Q: What is the target?

A: It is the N-acetyltransferase domain of mycothiol acetyltransferase from Salinispora tropica.

Q: Here is the target sequence: VTLRAYRPGADDDAWLALNAKAFADHPEQGQWTAADLQARRDEPWFDAAGFLLAVDPAGQLLGFHWTKIHERPGSARIGEVYVLGVDPTAHGGGLGKALTAAGLAYLRDQRGLDRVMLYVDESNTAAVALYERLGFARWSAHVNYQLG

And here is the starting nanobody: QVQLQESGGGLVQPGSSLRLSCAASGFTFGLYNMHWVRQAPGKGPEWVSIIHRFGNVTNYATSVKGRFSISRDNPSKTLYLQMNSLRPEDSAVYYCARVDDDGGVDYDDWDYFDYRGQGTQVTVSS

The two are predicted to dock like this:
């Protein structure tokens, strides 16, 4: 499995199919259309280099980590684990952890960010445990967890 | 065109309840975190509450925690604020808002809020 950046246009159909599988139980996220993807691509924060894909040797997409950077005058910049999904057939192989780590490394090393946040449902004990092992802690009224 | 329309405000007595609604259009509602923000006369905006786009993560300003409840219905593109045990200090114009860079720590300036509606007046008179 290798990691690479999303390629606008070229990866759209494959990503939409992967997103549908990864979020089959979430009607809003799992039912994104090409138009929804285009709308998010058009946002000022969109950064293709921070949209990571996990690809098997046959070229199939197995997972992704889409990062976001929050930038406001008068506030420090903060990164976000915006959305991360893994093909159900690839669960249990550590891919979610690898994608999380790669996105955090991108934000730190390529974008120079010291702080990253995310939202997570407390009932998702596996995800919470992973994030705590990565150094995230419960944070403010506006976000669940922060690293840094 | 992003549009947000608040409703449900009114004049009530202390201790009463109100339920505010916000109708959203012009964007894919379920892809965005949503906020309630209020502004009393002569004051800047005061952040009230957030609900995450997935709908299962919420939080509140200390002044309203335990009394207010935010919810959303993504199929109907509607955001709600249930306000219980209302106090005179809750009197304000209430706005629903979309904030695209909501990682900031202070919501004391309207420049933090990318979109908001016209607002709905809540008046709690003793």
């Amino acid at each position: 499995v290798t990691l690479r950046a999303y390629r606008p246009g070229a990866d759209d159909d494959a990503w939409l199919a992967l997103n549908a599988k990864a979020f089959a139980d979430h009607p809003e996220q799992g039912q994104w259309t090409a138009a929804d993807l285009q709308a998010r691509r058009d946002e000022p924060w969109f950064d293709a280099a921070g949209f990571l894909l996990a690809v098997d040797p046959a070229g199939q997409l197995l997972g992704f980590h889409w990062t976001k950077i929050h930038e406001r005058p008068g506030s420090a910049r903060i990164g976000e684990v915006y959305v991360l999904g893994v093909d159900p057939t690839a669960h249990g192989g550590g891919l979610g952890k690898a994608l999380t780590a790669a996105g955090l490394a991108y934000l730190r090393d390529q974008r120079g960010l010291d702080r990253v946040m995310l939202y997570v449902d407390e009932s998702n004990t596996a995800a919470v445990a992973l994030y705590e092992r990565l150094g995230f802690a419960r944070w403010s009224a506006h976000v669940n967890y922060q690293l840094g | 065109q992003v549009q947000l329309q608040e409703s449900g405000g009114g004049l009530v007595q202390p201790g009463s309840s109100l339920r505010l609604s916000c109708a959203a259009s012009g964007f894919t509602f379920g892809l965005y975190n949503m906020h309630w923000v209020r502004q009393a006369p002569g004051k800047g905006p005061e952040w009230v509450s957030i609900i995450h786009r997935f709908g299962n993560v919420t939080n509140y300003a200390t002044s309203v925690k335990g009394r207010f409840s935010i919810s959303r219905d993504n199929p109907s593109k509607t955001l709600y604020l249930q306000m219980n045990s209302l106090r005179p200090e809750d009197s304000a114009v209430y706005y629903c808002a979309r904030v695209d860079d909501d990682g900031g720590v202070d919501y004391d300036d309207w420049d933090y809020f990318d979109y908001r509606g016209q607002g709905t007046q809540v008046t709690v008179s003793s």

Where does it sit?

A: Its CDR1 lies against target helix residues D36 and R40, its CDR2 reaches from target H26 and Q29 to Y119 and D121, and its CDR3 follows target K68, H70 and R72. Numbering is sequential along each chain, not an antibody scheme. All structures here are predicted, and the binding outcomes are computed from them, not measured.

Q: With that nanobody as the working design, what does H52N/R53Y do?

A: It comes out far behind in the prediction. Binder H52 originally rests against target Y119, while binder R53 hydrogen-bonds to target Q29 and touches Y82. The mutant cannot be placed reliably, so its contacts are unknown, and neither mutation can be singled out.

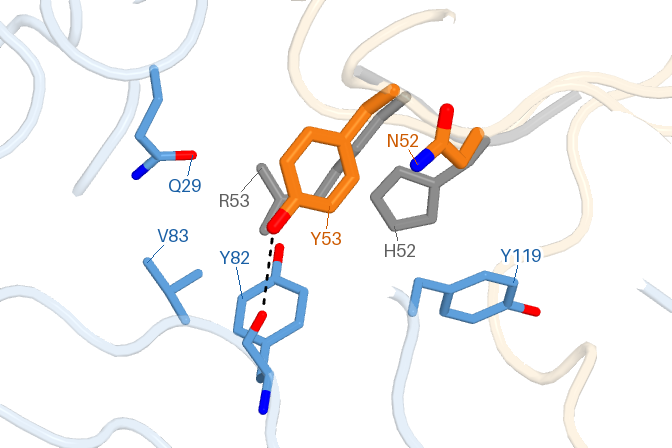
Binder H52N/R53Y near target Q29, Y82 and Y119, with old side chains gray, new ones orange and target residues blue. Dashes in these pictures mark polar contacts in a single prediction; the text counts only contacts that most of the models share.

Q: What about Y112Q in CDR3?

A: Predicted binding is about the same, so it is not kept. Glutamine loses the ring's packing against target R72 but retains the hydrogen bond to it, which comes from the binder's backbone.

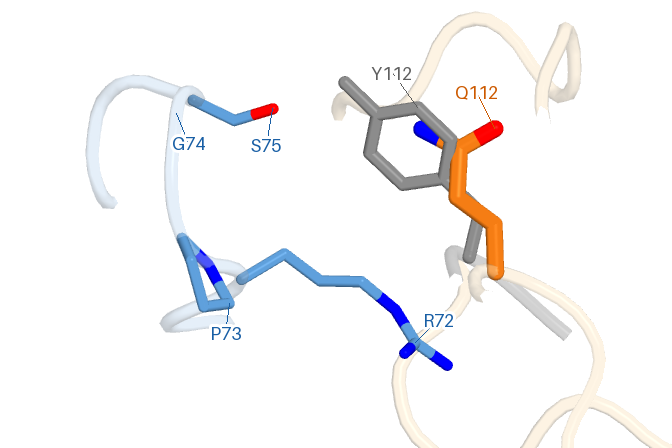
Binder Y112Q beside target R72, P73 and S75.

Q: And G104P/Y112L?

A: This design comes out level and is set aside. Proline adds contact with target I78 and W139, where glycine only grazes the surface, and leucine preserves both interactions with target R72. Binder D102, however, loses its backbone hydrogen bond to target H70.

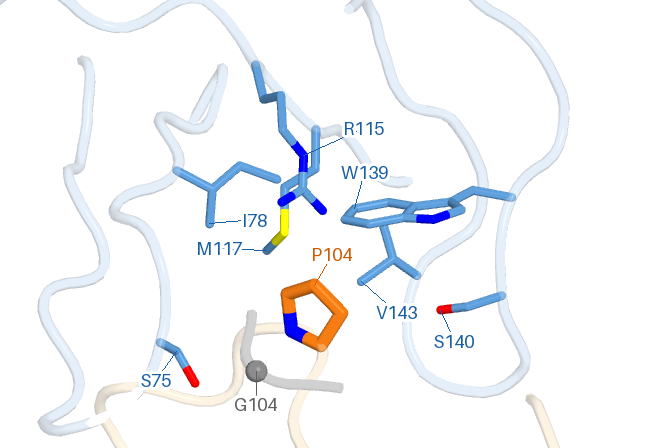
Binder G104P among target S75, I78 and W139.

Q: How does N59S in CDR2 fare?

A: The prediction hardly moves, and N59 stays. Serine gives up packing against target A141 but still hydrogen-bonds to its backbone, suggesting that a small polar group is enough here.

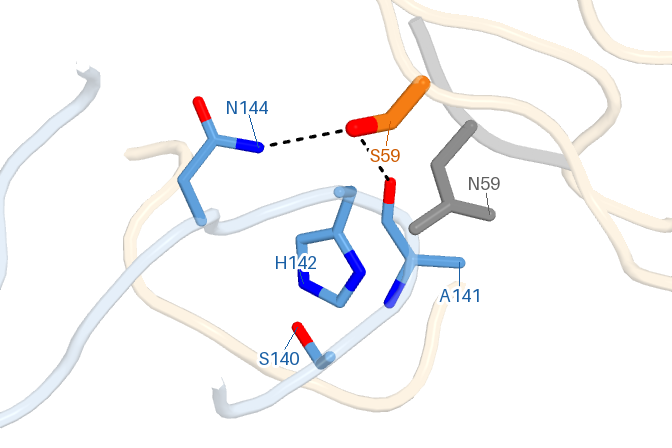
Binder N59S next to target A141 and H142.

Q: What happens with R53F/Y112F?

A: The pair is predicted to destabilize the complex. Phenylalanine cannot supply the side-chain hydrogen bond from binder R53 to target Q29, though it conserves the ring at binder 112. No dependable pose emerges, so the cause stays uncertain.

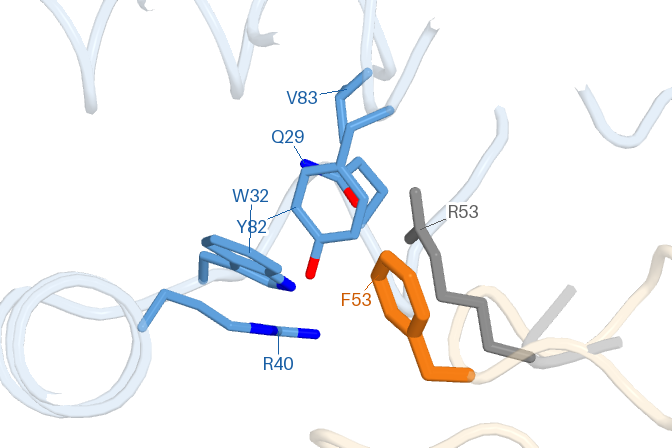
Binder R53F with target Q29, W32 and Y82.

Q: And with L31Y/R53T?

A: That design is predicted to bind far more weakly. It enlarges a leucine that lies against target W32 and D36, and shortens the side chain that reaches target Q29. Either could disturb the fit, but the modelled placement is too unsure to tell.

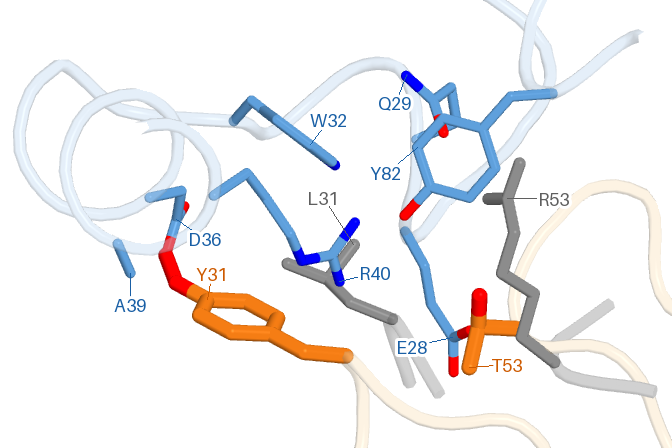
Binder L31Y/R53T near target Q29, W32, D36 and Y82.

Q: What does D102L in CDR3 do?

A: It comes out ahead in the prediction and becomes the working design. The aspartate sits near another negative charge, target E80. Leucine keeps the backbone hydrogen bond to target H70 and nestles against H70, I78, M117 and V143. Removing repulsion and covering this largely nonpolar patch probably both help, even though binder R53 loses its bond to target Q29.

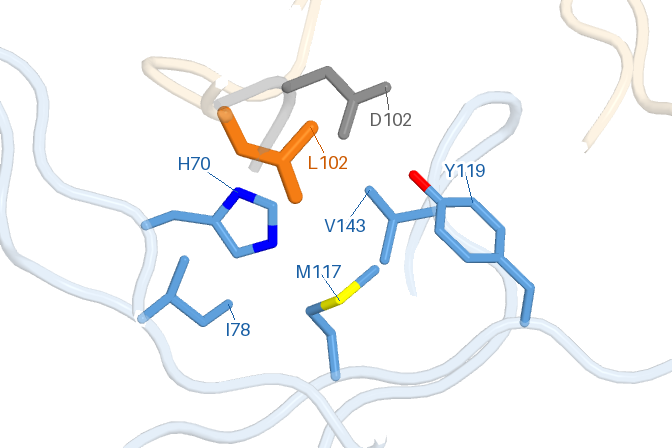
Binder D102L among target H70, I78, M117 and V143.

Q: From there, what about L31H/D100E?

A: These mutations are predicted to stabilize the complex, and both are carried forward. Binder D100 offers only a backbone hydrogen bond to target K68. Glutamate, one carbon longer, adds salt bridges to target R40 and K68, plus packing and a hydrogen bond with W45, despite the like charge of E43 nearby. Binder H31 keeps leucine's contacts with target W32 and R40 and hydrogen-bonds to D36, while binder R53 regains target Q29. Glutamate's reach looks important, but this design does not separate the two mutations.

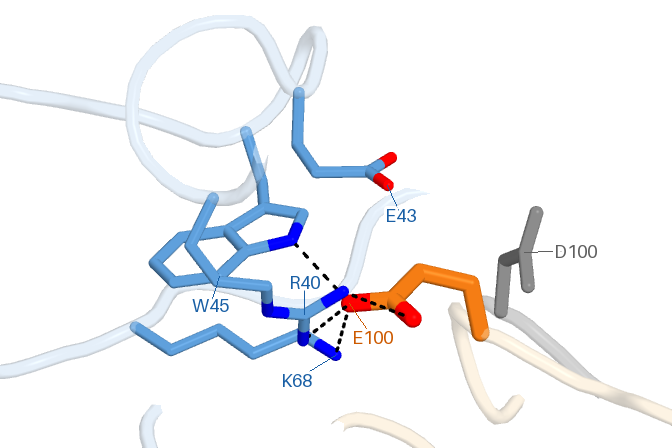
Binder D100E with target R40, E43, W45 and K68.

Q: How does G30R/H31L compare?

A: It is predicted to bind more tightly and takes over as the working design. Binder G30 has no lasting contact, whereas arginine lies along target E28 and forms a salt bridge with D36. Binder 31 returns to leucine, losing its hydrogen bond but still touching target W32, D36 and R40. A positive charge plausibly suits these acidic neighbours, although the gain belongs to the pair.

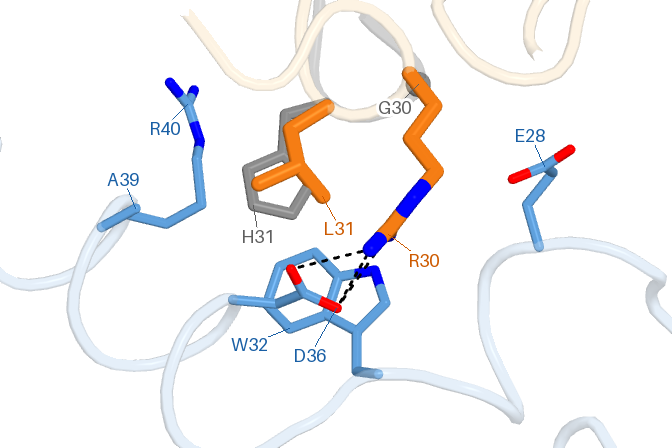
Binder G30R/H31L beside target E28, W32, D36 and R40.

Q: What is the effect of D114S?

A: It comes out behind in the prediction. Binder D114 forms a salt bridge with target R72, while the short, neutral serine makes no consistent contact. The bridge from binder D101 to target K68 also disappears, so lost charge pairing is the likely cost.

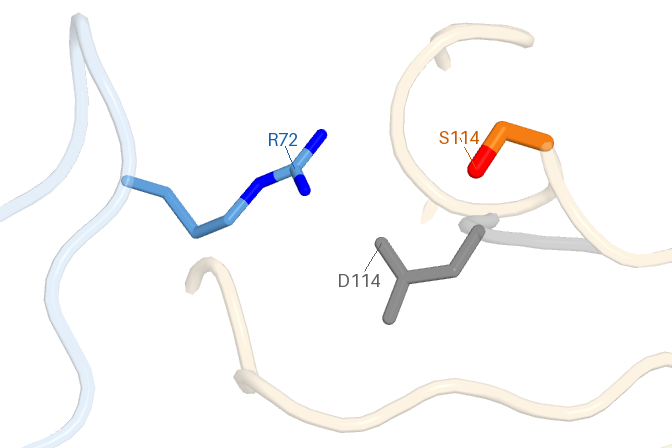
Binder D114S and target R72.

Q: And H52T/N56R in CDR2?

A: Predicted binding is much weaker. Threonine still touches target Y119, and arginine trades asparagine's hydrogen bond with target D121 for a salt bridge, also reaching H26. Binder R30 and E100 lose some packing, but the contacts do not readily explain so large a drop. A new salt bridge does not guarantee a gain.

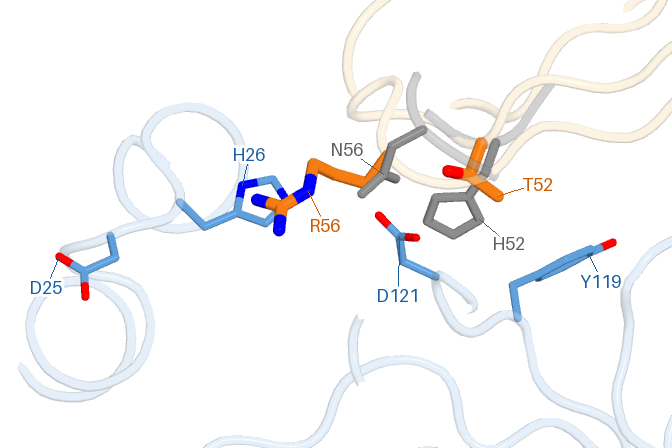
Binder H52T/N56R near target H26, Y119 and D121.

Q: What about F54S?

A: The prediction is essentially unchanged, and the working design keeps F54. The ring lies against target H26 and Q29, whereas serine just brushes H26. That aromatic contact seems to contribute little on balance.

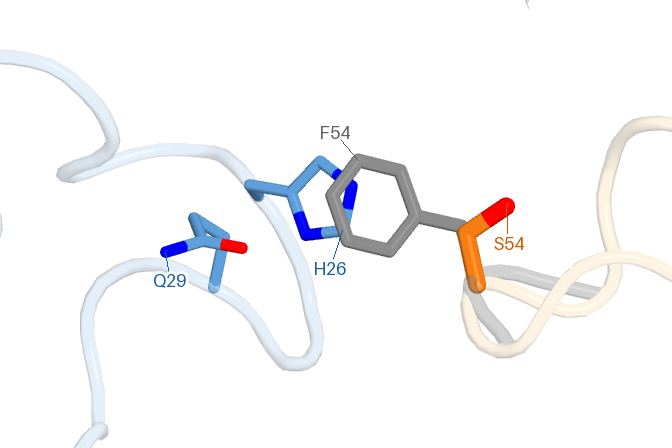
Binder F54S beside target H26 and Q29.

Q: How does E100D/Y107H turn out?

A: It is predicted to destabilize the complex severely. Shortening binder E100 removes its salt bridges to target R40 and K68 and its contacts with W45, yet leaves a negative charge near E43. Binder H107 touches target H142 as tyrosine does. This points toward the lost reach at position 100, without ruling out a cost from Y107H.

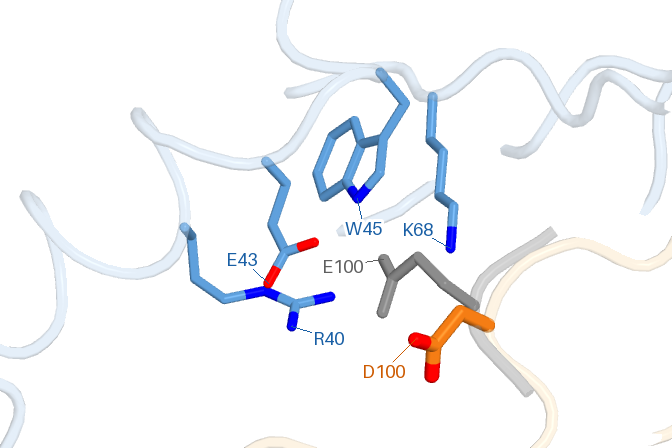
Binder E100D among target R40, E43, W45 and K68.

Q: And V105G/Y112L?

A: This design falls behind in the prediction. Binder V105 leans on target W139 and makes a backbone hydrogen bond to H142, but glycine scarcely meets either. Binder L112 touches target R72 without tyrosine's backbone bond. Since Y112L appears earlier in a level design, the smaller, more flexible glycine is the likelier cause.

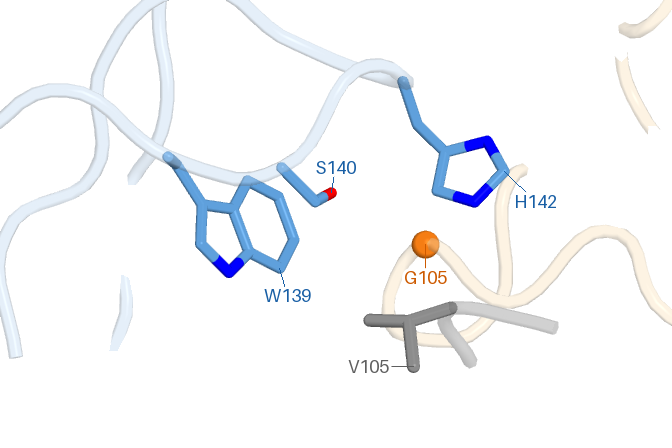
Binder V105G next to target W139 and H142.

Q: What does L102V/F113L do?

A: It is predicted to bind about equally well and is not adopted. Valine keeps the packing and backbone bond with target H70 and touches M117, so a smaller nonpolar residue appears acceptable. Neither side chain at binder 113 engages the target steadily.

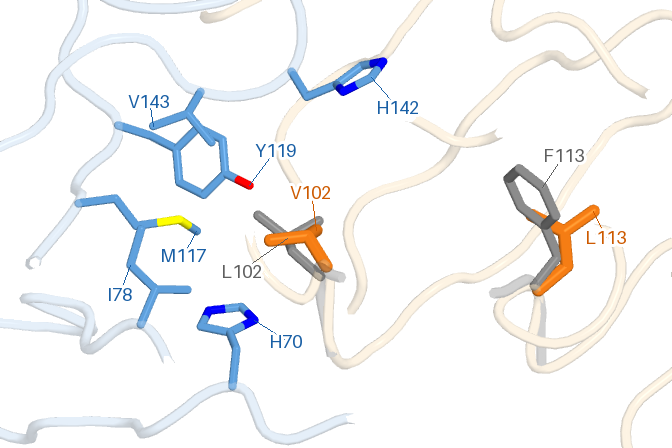
Binder L102V/F113L with target H70, I78 and M117.

Q: What about H52F/L102E?

A: It comes out far behind in the prediction. Phenylalanine still meets target Y119, and glutamate contacts target H70 and M117, but CDR2 loses its hydrogen bonds to target Q29 and D121. Returning an acid to the nonpolar patch may be costly, and the bulkier ring may unsettle CDR2. Their effects cannot be separated.

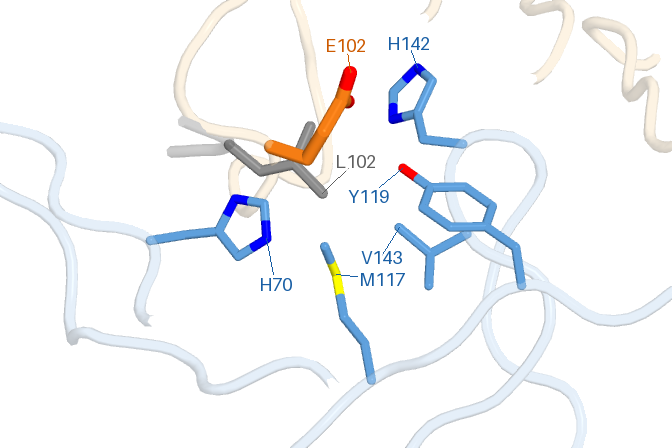
Binder L102E near target H70, M117 and V143.

Q: How does V57I/F113L fare?

A: There is no clear change in predicted binding, so the working design stands. Isoleucine covers the same target residues as valine, Y119, V120 and D121, and binder 113 again has no regular partner.

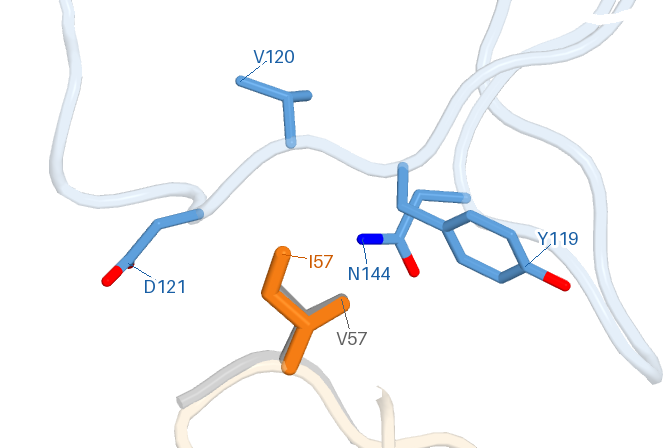
Binder V57I beside target Y119, V120 and D121.

Q: And R53F by itself?

A: The mutant is predicted to bind more weakly. Phenylalanine settles against target Y82 but forfeits arginine's hydrogen bond to target Q29. The added packing apparently does not make up for losing a long, charged hydrogen-bond donor, which fits the earlier setbacks involving tyrosine, phenylalanine and threonine here.

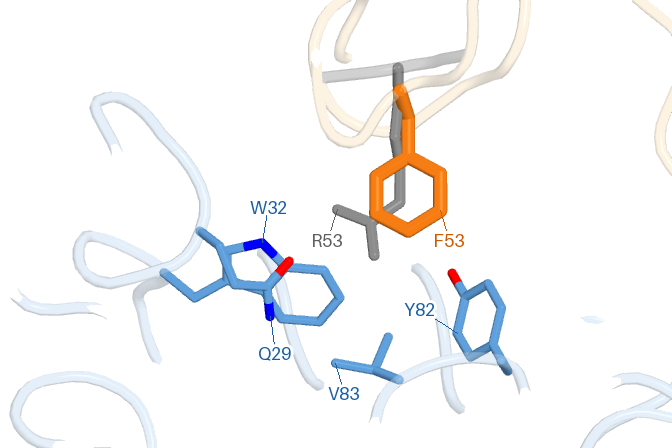
Binder R53F among target Q29, W32, Y82 and V83.

Q: Which design is best overall?

A: The working design with G30R/D100E/D102L, and L31 restored, comes out far ahead of the start in the prediction, with a confidently modelled interface.

Its sequence is: QVQLQESGGGLVQPGSSLRLSCAASGFTFRLYNMHWVRQAPGKGPEWVSIIHRFGNVTNYATSVKGRFSISRDNPSKTLYLQMNSLRPEDSAVYYCARVEDLGGVDYDDWDYFDYRGQGTQVTVSS

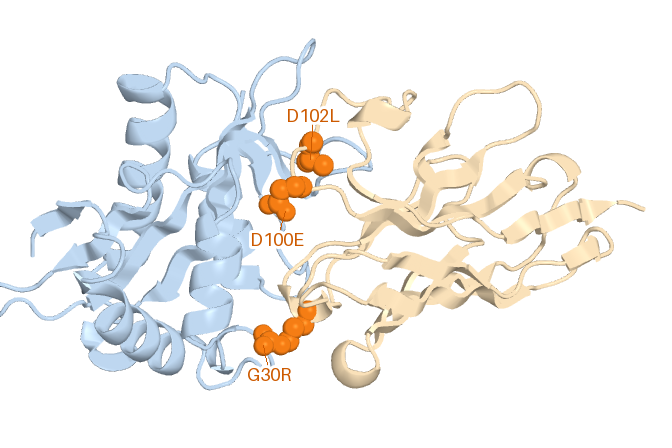
The whole final complex, with the target pale blue, the binder pale orange and side chains that differ from the start as orange spheres.

Q: What does this target want from a binder?

A: The predictions favor a CDR3 that matches the target's charges locally. That means glutamate at binder 100, long enough to reach target R40, K68 and W45, and aspartate at binder 114 for target R72. Binder 102 instead does best with leucine or valine, beside target H70 and M117. In CDR1 they favor R30 facing target D36, with L31 against target W32, and in CDR2 they favor keeping R53 near target Q29.

Binder positions 54, 57, 59, 104, 112 and 113 seem to tolerate some change without a predicted gain. The predictions argue against replacing R53 or removing the charge at 114. With less certainty, because the evidence comes largely from paired mutations, they also discourage an acid at 102, shortening E100, trimming V105 to glycine and replacing H52.